Nanobody design against a Paramecium ubiquitin-like domain

The target is a ubiquitin-like domain-containing protein from Paramecium sonneborni, and the sequence used here may be just one domain of it. The site spans strands near the N-terminus, one side of a neighboring helix and a little of the surrounding loops.

Target sequence: MNQNITLLISCQEKGKIYNIEIDADSLVEELIAEFTELLNASNQSVSFLYHQRRLEPKQSFRSQGVVKGSQLELILKHHGGYIIFNQNE

Starting binder, a 124-residue nanobody: QVQLVESVGGLVQPGDSLRLSCAASGPIVFVGLKAWFRQVPGKEREFVSHINVDGRADYADSVEGRFTISRDSAKRTVYLQMNTLAPEDTAAYYCAATLEYDEDPYRSEGFSSWGQGTLVTVSS

Structure prediction before any mutation:
């Protein structure tokens, strides 16, 4: 219940920084799914780096050492091609 | 997109109170910057209140002292307590959210997710 942590998430490809609060016991894949939808990135893979290490989707933020005020990097990779920035494409 | 769902508004008398709620639907368990805006037909949406990730709130001058924004992180819900309502508060009230750090939290353009709106009518 009161396991919420605040995160700053930078996405260089979109030129955006996000500020969120999430349950530290949530699995990373839950955030991956939400950001995939938010960014309309269904043809891409979303992953998060913490201290330059990829967070494992099937593990929680807390179990991987993510704490309140942590900064993550959001990485987009295009399946079989290059990354395309778009507003509706 | 995060889906936002406002509570049912209502018809009230001047001086009455009403509490609006806004919950995020879907599997997401995170909270970004949340706001309330309102709109009288034929006018632009106007800022009412916002609450940031750290729980700091701000208000439009026209509602400060009468309205209170709050949140319940466990329920992923934001509230607007509206006290001492007057006919000029009659409007459609919209819940809004953004996860983006450097958007303007006082302008509707700074918000990427919106509820469908709920009507609050204060009779004269």

Numbering is sequential along each chain and follows no antibody scheme. On the target, the site includes T6 and K16 to I22 in the strands, E30, L31, E34, F35 and L38 in the helix, and K68 in a loop. All structures and binding effects here are model predictions, and experiments could show something different.

Each mutant is built from, and compared with, the best design so far, called the incumbent. Substitutions are always in the binder. The first incumbent is the starting nanobody, which the model cannot place on the target with confidence.

The first mutant is P27->L in CDR1, where the proline has no known contacts. The change is predicted to be neutral. Leucine allows a freer backbone and adds nonpolar surface, but the binding position stays uncertain.

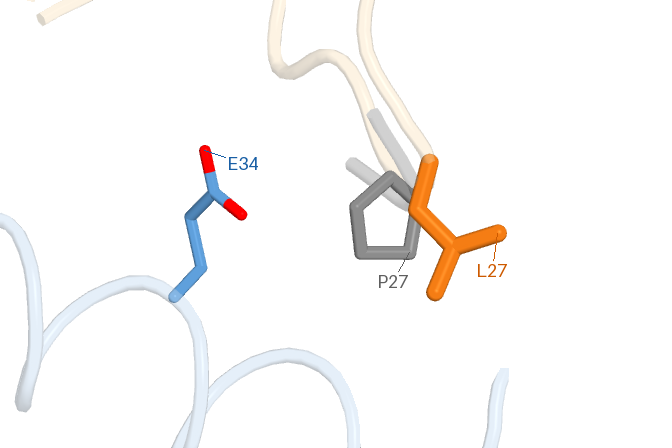
P27->L near target E34, with the old side chain in gray, the new one in orange and target residues in blue. In every panel, a dashed line is a polar contact in that particular model; the text follows the consensus of the predictions, so the two can differ.

F30->V shrinks a CDR1 aromatic residue, also without established partners, to a small branched one. Computed binding stays about level. Neither version docks reliably, so the comparison says little about what this position prefers.

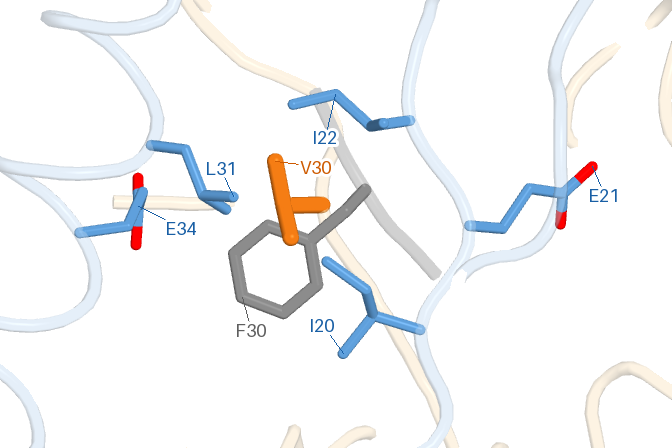
F30->V beside target I20, E21, I22, L31 and E34.

I28->L + F30->Y + E100->L alters two CDR1 residues and removes a negative charge from CDR3. None of the old residues has a defined contact. Predicted affinity is about the same. In the mutant's model, binder L28 lies against target E30, binder Y30 grazes target N4 and E21, and binder L100 rests on target K16 and Y18. These contacts bring no clear gain, and the starting design stays.

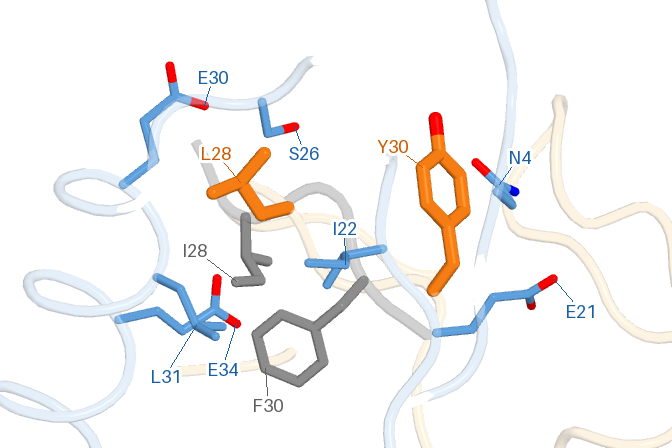
I28->L and F30->Y with target N4, E21, I22, E30, L31 and E34.

P27->D + L99->R puts a negative charge in CDR1 and a positive one in CDR3, replacing nonpolar residues whose partners are unknown. Predicted affinity hardly moves. The nanobody still has no dependable placement, so this is no evidence that a formed interface would accept either charge.

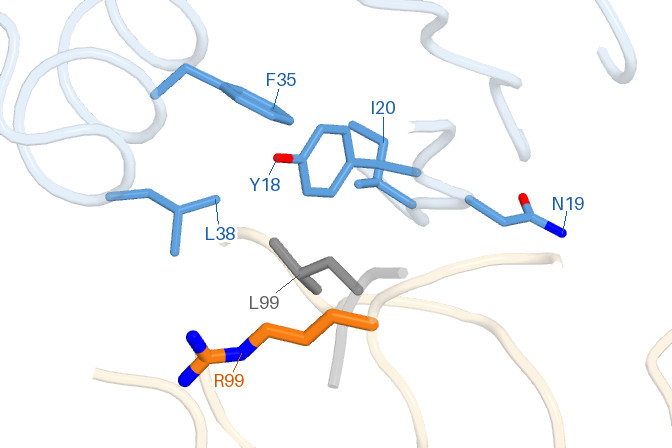
L99->R next to target Y18, N19, I20, F35 and L38.

I28->S + V31->Q makes two hydrophobic CDR1 positions polar, again with no earlier contacts to go by. Computed binding goes up sharply, and the mutant becomes the incumbent. Binder S28 forms a hydrogen bond to target E34, while the backbone of binder Q31 bonds to the backbone of target E21. Polar residues plausibly suit the surroundings of these glutamates and help the loop settle, although the two substitutions cannot be credited separately.

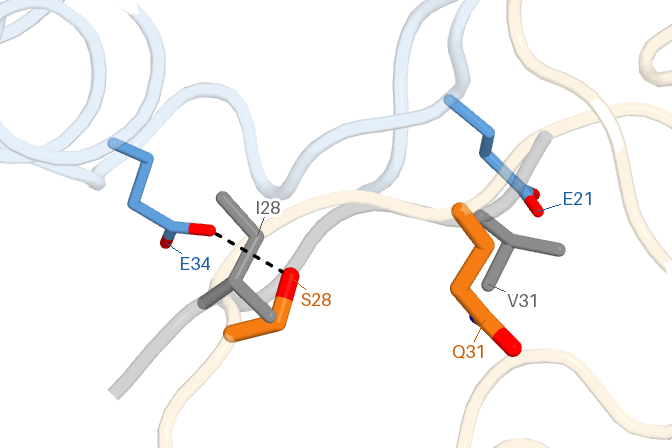
I28->S and V31->Q with target E21 and E34.

V29->L + F30->R + V53->I changes three residues in this interface. In CDR1, V29 touches target I22, E30 and E34, with a backbone hydrogen bond to E34, and F30 nestles among target I20, I22, L31, E34 and F35. V53 in CDR2 covers target T6, N19, I20 and E21. Predicted affinity falls steeply, and the model loses its confident placement. The likeliest cause is the charged arginine in a largely hydrophobic patch between strand and helix, but the two enlarged side chains may contribute.

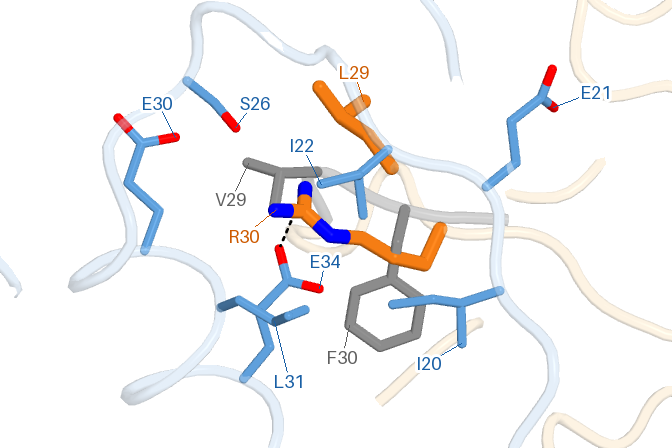
F30->R and V29->L among target I20, E21, I22, E30, L31 and E34.

Q31->R introduces a positive charge at the CDR1 residue that pairs its backbone with target E21. The substitution is predicted to be deleterious. The backbone bond survives, but arginine gains no salt bridge to the glutamate. The contacts do not explain the decline, though they show that a nearby opposite charge does not guarantee a useful partner.

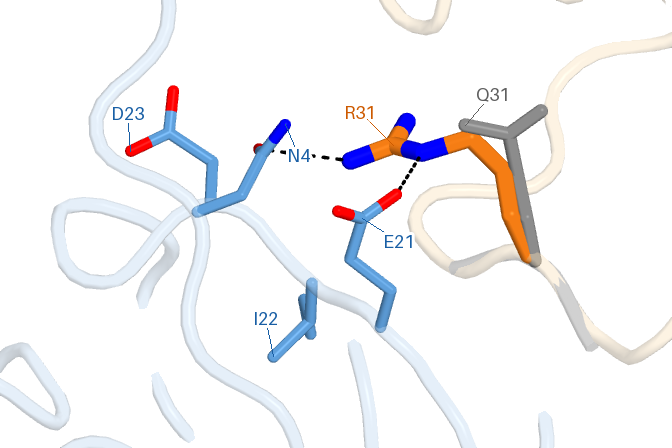
Q31->R near target N4, E21, I22 and D23.

V53->M + L99->D lengthens the CDR2 valine lying over target T6 and N19 to E21, and makes a CDR3 leucine acidic. That leucine has a backbone-to-backbone hydrogen bond with target N19 and leans on target I20 and L38. Predicted affinity is much lower, and the docking becomes unreliable. Aspartate would pay heavily for losing water beside those nonpolar side chains, and methionine may crowd the strands. Either could be responsible.

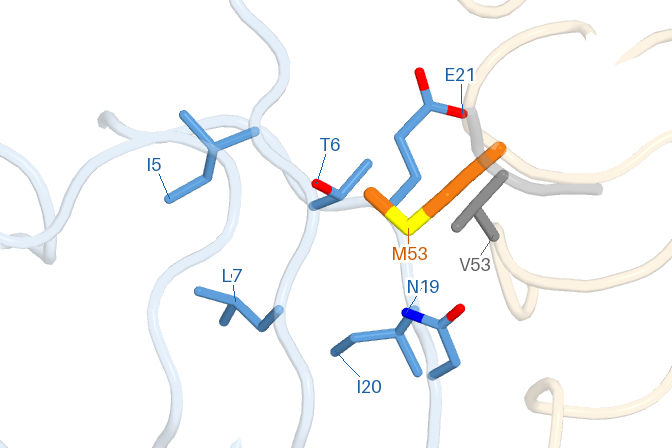
V53->M laid onto the earlier design's pose, with target T6, N19, I20 and E21.

F30->I swaps the CDR1 ring that contacts target I20, I22, L31, E34 and F35 for a branched aliphatic side chain. Predicted affinity rises, and this design takes over as the incumbent. Isoleucine keeps the contacts with I20, I22 and E34 but no longer reaches L31 or F35. Touching more residues is evidently not the deciding factor. A more compact hydrophobic group may let the loop sit more comfortably between strand and helix.

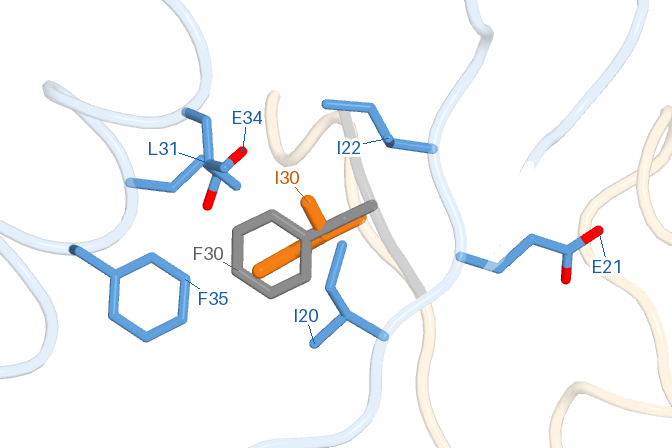
F30->I surrounded by target I20, E21, I22, L31, E34 and F35.

V53->I + D54->H changes adjacent CDR2 residues. V53 lies across target T6 and N19 to E21, and D54 only brushes target T6 and K68. Computed binding goes down. I53 keeps the valine's partners, while H54 presses on T6 and has no contact with K68. Losing a negative charge near that lysine could be the cost, as could extra bulk at binder position 53.

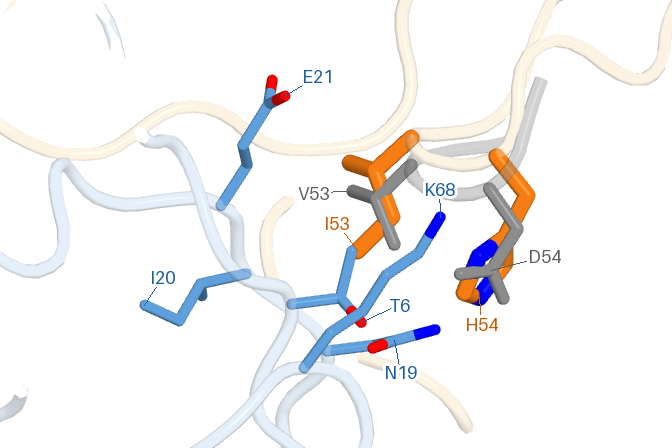
V53->I and D54->H with target T6, N19, I20, E21 and K68.

Q31->K places a flexible, positively charged side chain on the residue whose backbone bonds to target E21. The result is a large fall in predicted affinity. The backbone bond remains and the lysine lies along E21 without a salt bridge, while binder V53 loses its contact with E21. Lysine may disturb how the two loops share this glutamate, although arginine also did worse without that loss.

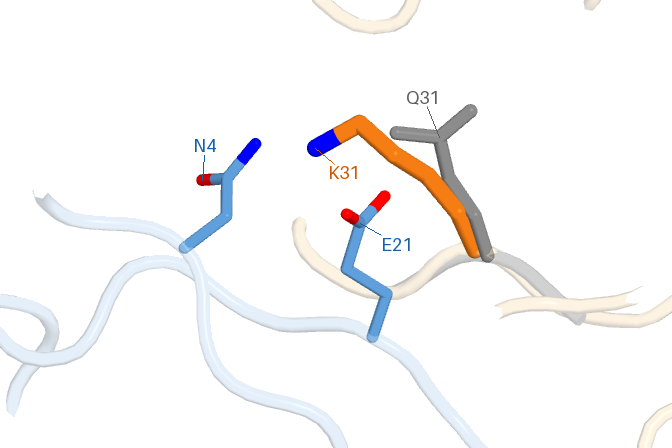
Q31->K beside target N4 and E21.

I30->V + Y101->W trims the CDR1 isoleucine that touches target I20, I22 and E34, and enlarges a CDR3 aromatic. Y101 rests on target L8, I17, Y18 and N19, and its backbone bonds to that of I17. The pair is predicted to be neutral, so the incumbent stays. Both new residues keep their predecessors' partners, though binder L99 slips away from target L38. Each position seems to tolerate some change in size, unless opposing effects cancel.

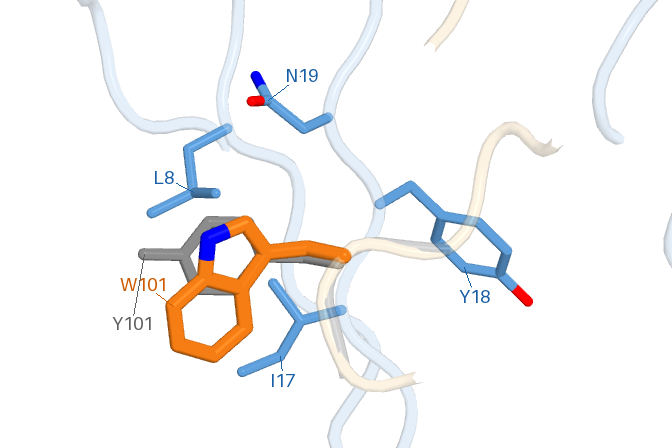
Y101->W against target L8, I17, Y18 and N19.

L99->Q puts an amide of roughly similar size in place of the CDR3 leucine that contacts target I20 and L38 and bonds to the backbone of N19. Computed binding goes down a long way. Glutamine preserves the backbone bond and the contact with I20, but loses L38. This suggests that strand pairing alone is insufficient here, and that a nonpolar side chain is needed to bridge strand and helix.

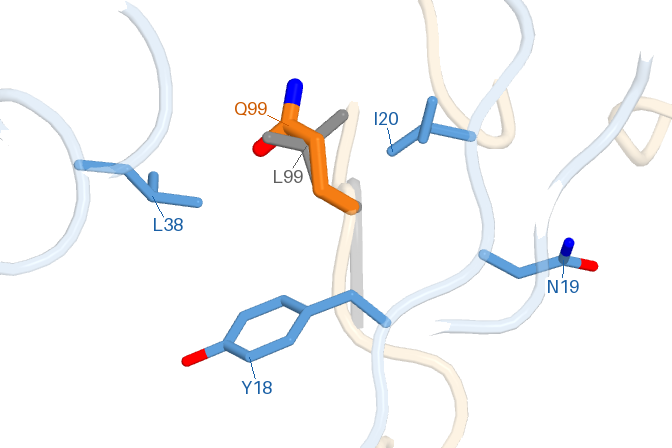
L99->Q with target Y18, N19, I20 and L38.

I30->N brings a small polar residue to the CDR1 position that sits against target I20, I22 and E34. The change is predicted to be strongly deleterious. Asparagine touches target L31 and forms a hydrogen bond to E34, but gives up I20 and I22. Elsewhere, binder E103 gains a salt bridge to target K16, and binder L99 loses target L38. The new polar interactions apparently cannot repay the lost hydrophobic packing.

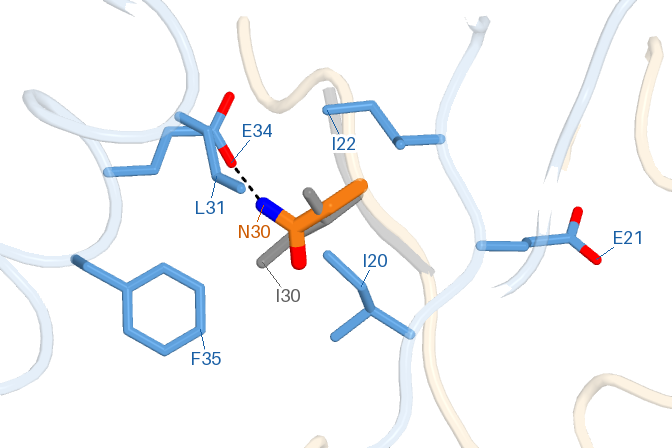
I30->N among target I20, E21, I22, L31, E34 and F35.

Q31->Y sets an uncharged aromatic ring on the residue that pairs with the backbone of target E21. Predicted affinity is lower. The backbone bond persists, but binder V53 again loses touch with E21. Since tyrosine, lysine and arginine all trail glutamine, positive charge cannot be the whole problem. All three are longer or bulkier, and may fit this spot less well.

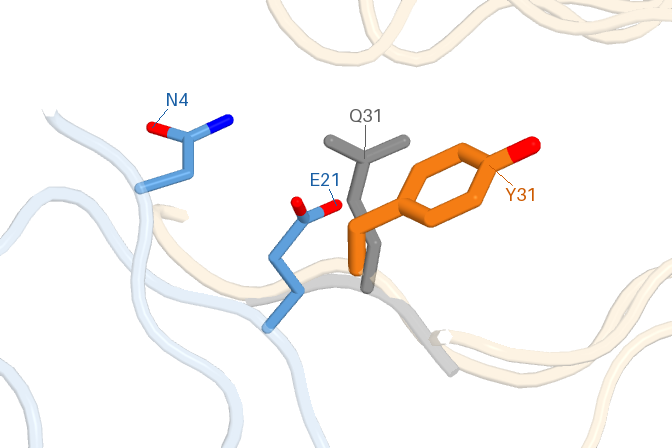
Q31->Y near target N4 and E21.

L99->N gives a shorter amide to the CDR3 residue that bonds to target N19 and reaches target I20 and L38. Predicted affinity falls markedly, and the model can no longer position the nanobody with confidence. Asparagine resembles leucine in shape, so this result, like the one for glutamine, points to a need for hydrophobic character.

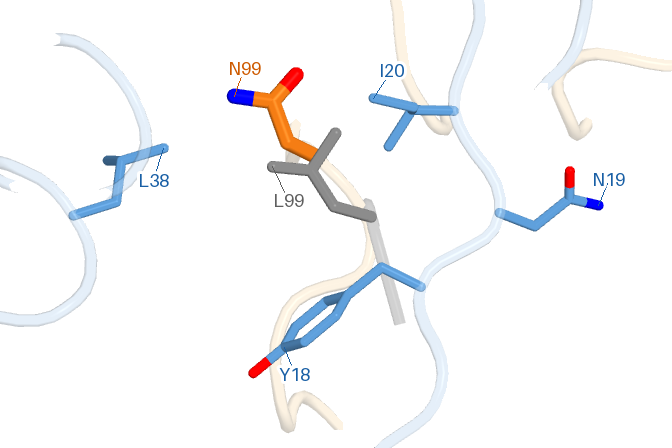
L99->N next to target Y18, N19, I20 and L38.

V29->K + D54->E + Y101->F involves all three CDRs. V29 touches target I22 and E34 and has a backbone hydrogen bond to E34. D54 makes only glancing contact with target T6 and K68. Y101 covers target L8 and I17 to N19, pairing with the I17 backbone. The combination is predicted to be beneficial and becomes the incumbent. K29 keeps the backbone bond but not the packing, and F101 retains only its bond and packing with I17. E54 now lies against T6, forms a hydrogen bond to it and makes a salt bridge with K68. The longer reach of glutamate is a plausible source of the gain, but none of the three substitutions is tested alone.

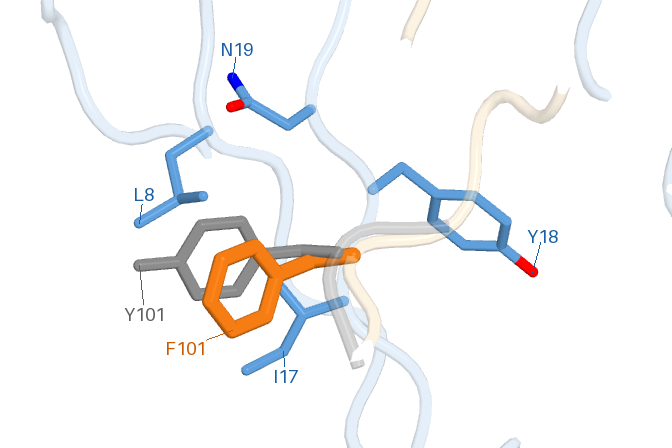
Y101->F with target L8, I17, Y18 and N19.

This mutant is the best design overall, with a confidently modelled interface and much higher predicted affinity than the start. It carries I28->S + V29->K + F30->I + V31->Q + D54->E + Y101->F.

Final sequence: QVQLVESVGGLVQPGDSLRLSCAASGPSKIQGLKAWFRQVPGKEREFVSHINVEGRADYADSVEGRFTISRDSAKRTVYLQMNTLAPEDTAAYYCAATLEFDEDPYRSEGFSSWGQGTLVTVSS

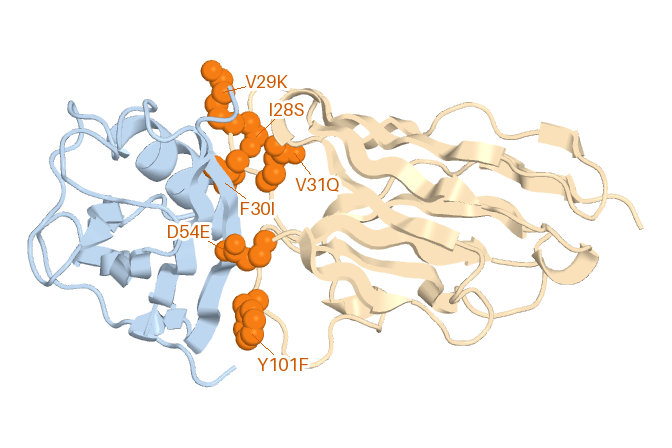
The whole final complex, with the target in pale blue, the binder in pale orange and side chains that differ from the start as orange spheres.

For this target, the predictions favor a binder that pairs its backbone with the exposed strand, as Q31, L99 and F101 do with target E21, N19 and I17. Beside that strand, they favor aliphatic side chains reaching toward the helix: isoleucine at binder position 30, against target I20 and I22, and leucine at 99, against target I20 and L38. Valine at 53 covers the strands, and every mutant that enlarges it does worse, though always alongside other changes. Position 101 appears to accept different aromatic rings.

Around this core, the favored design is polar. Binder S28 and the K29 backbone bond to target E34, binder Q31 and framework S73 bond to target E21, and the acidic binder residues E54 and E100 pair with target K68 and K16. The predictions argue against polar side chains at binder positions 30 and 99, probably charged ones too, and against arginine, lysine or tyrosine in place of the glutamine at 31.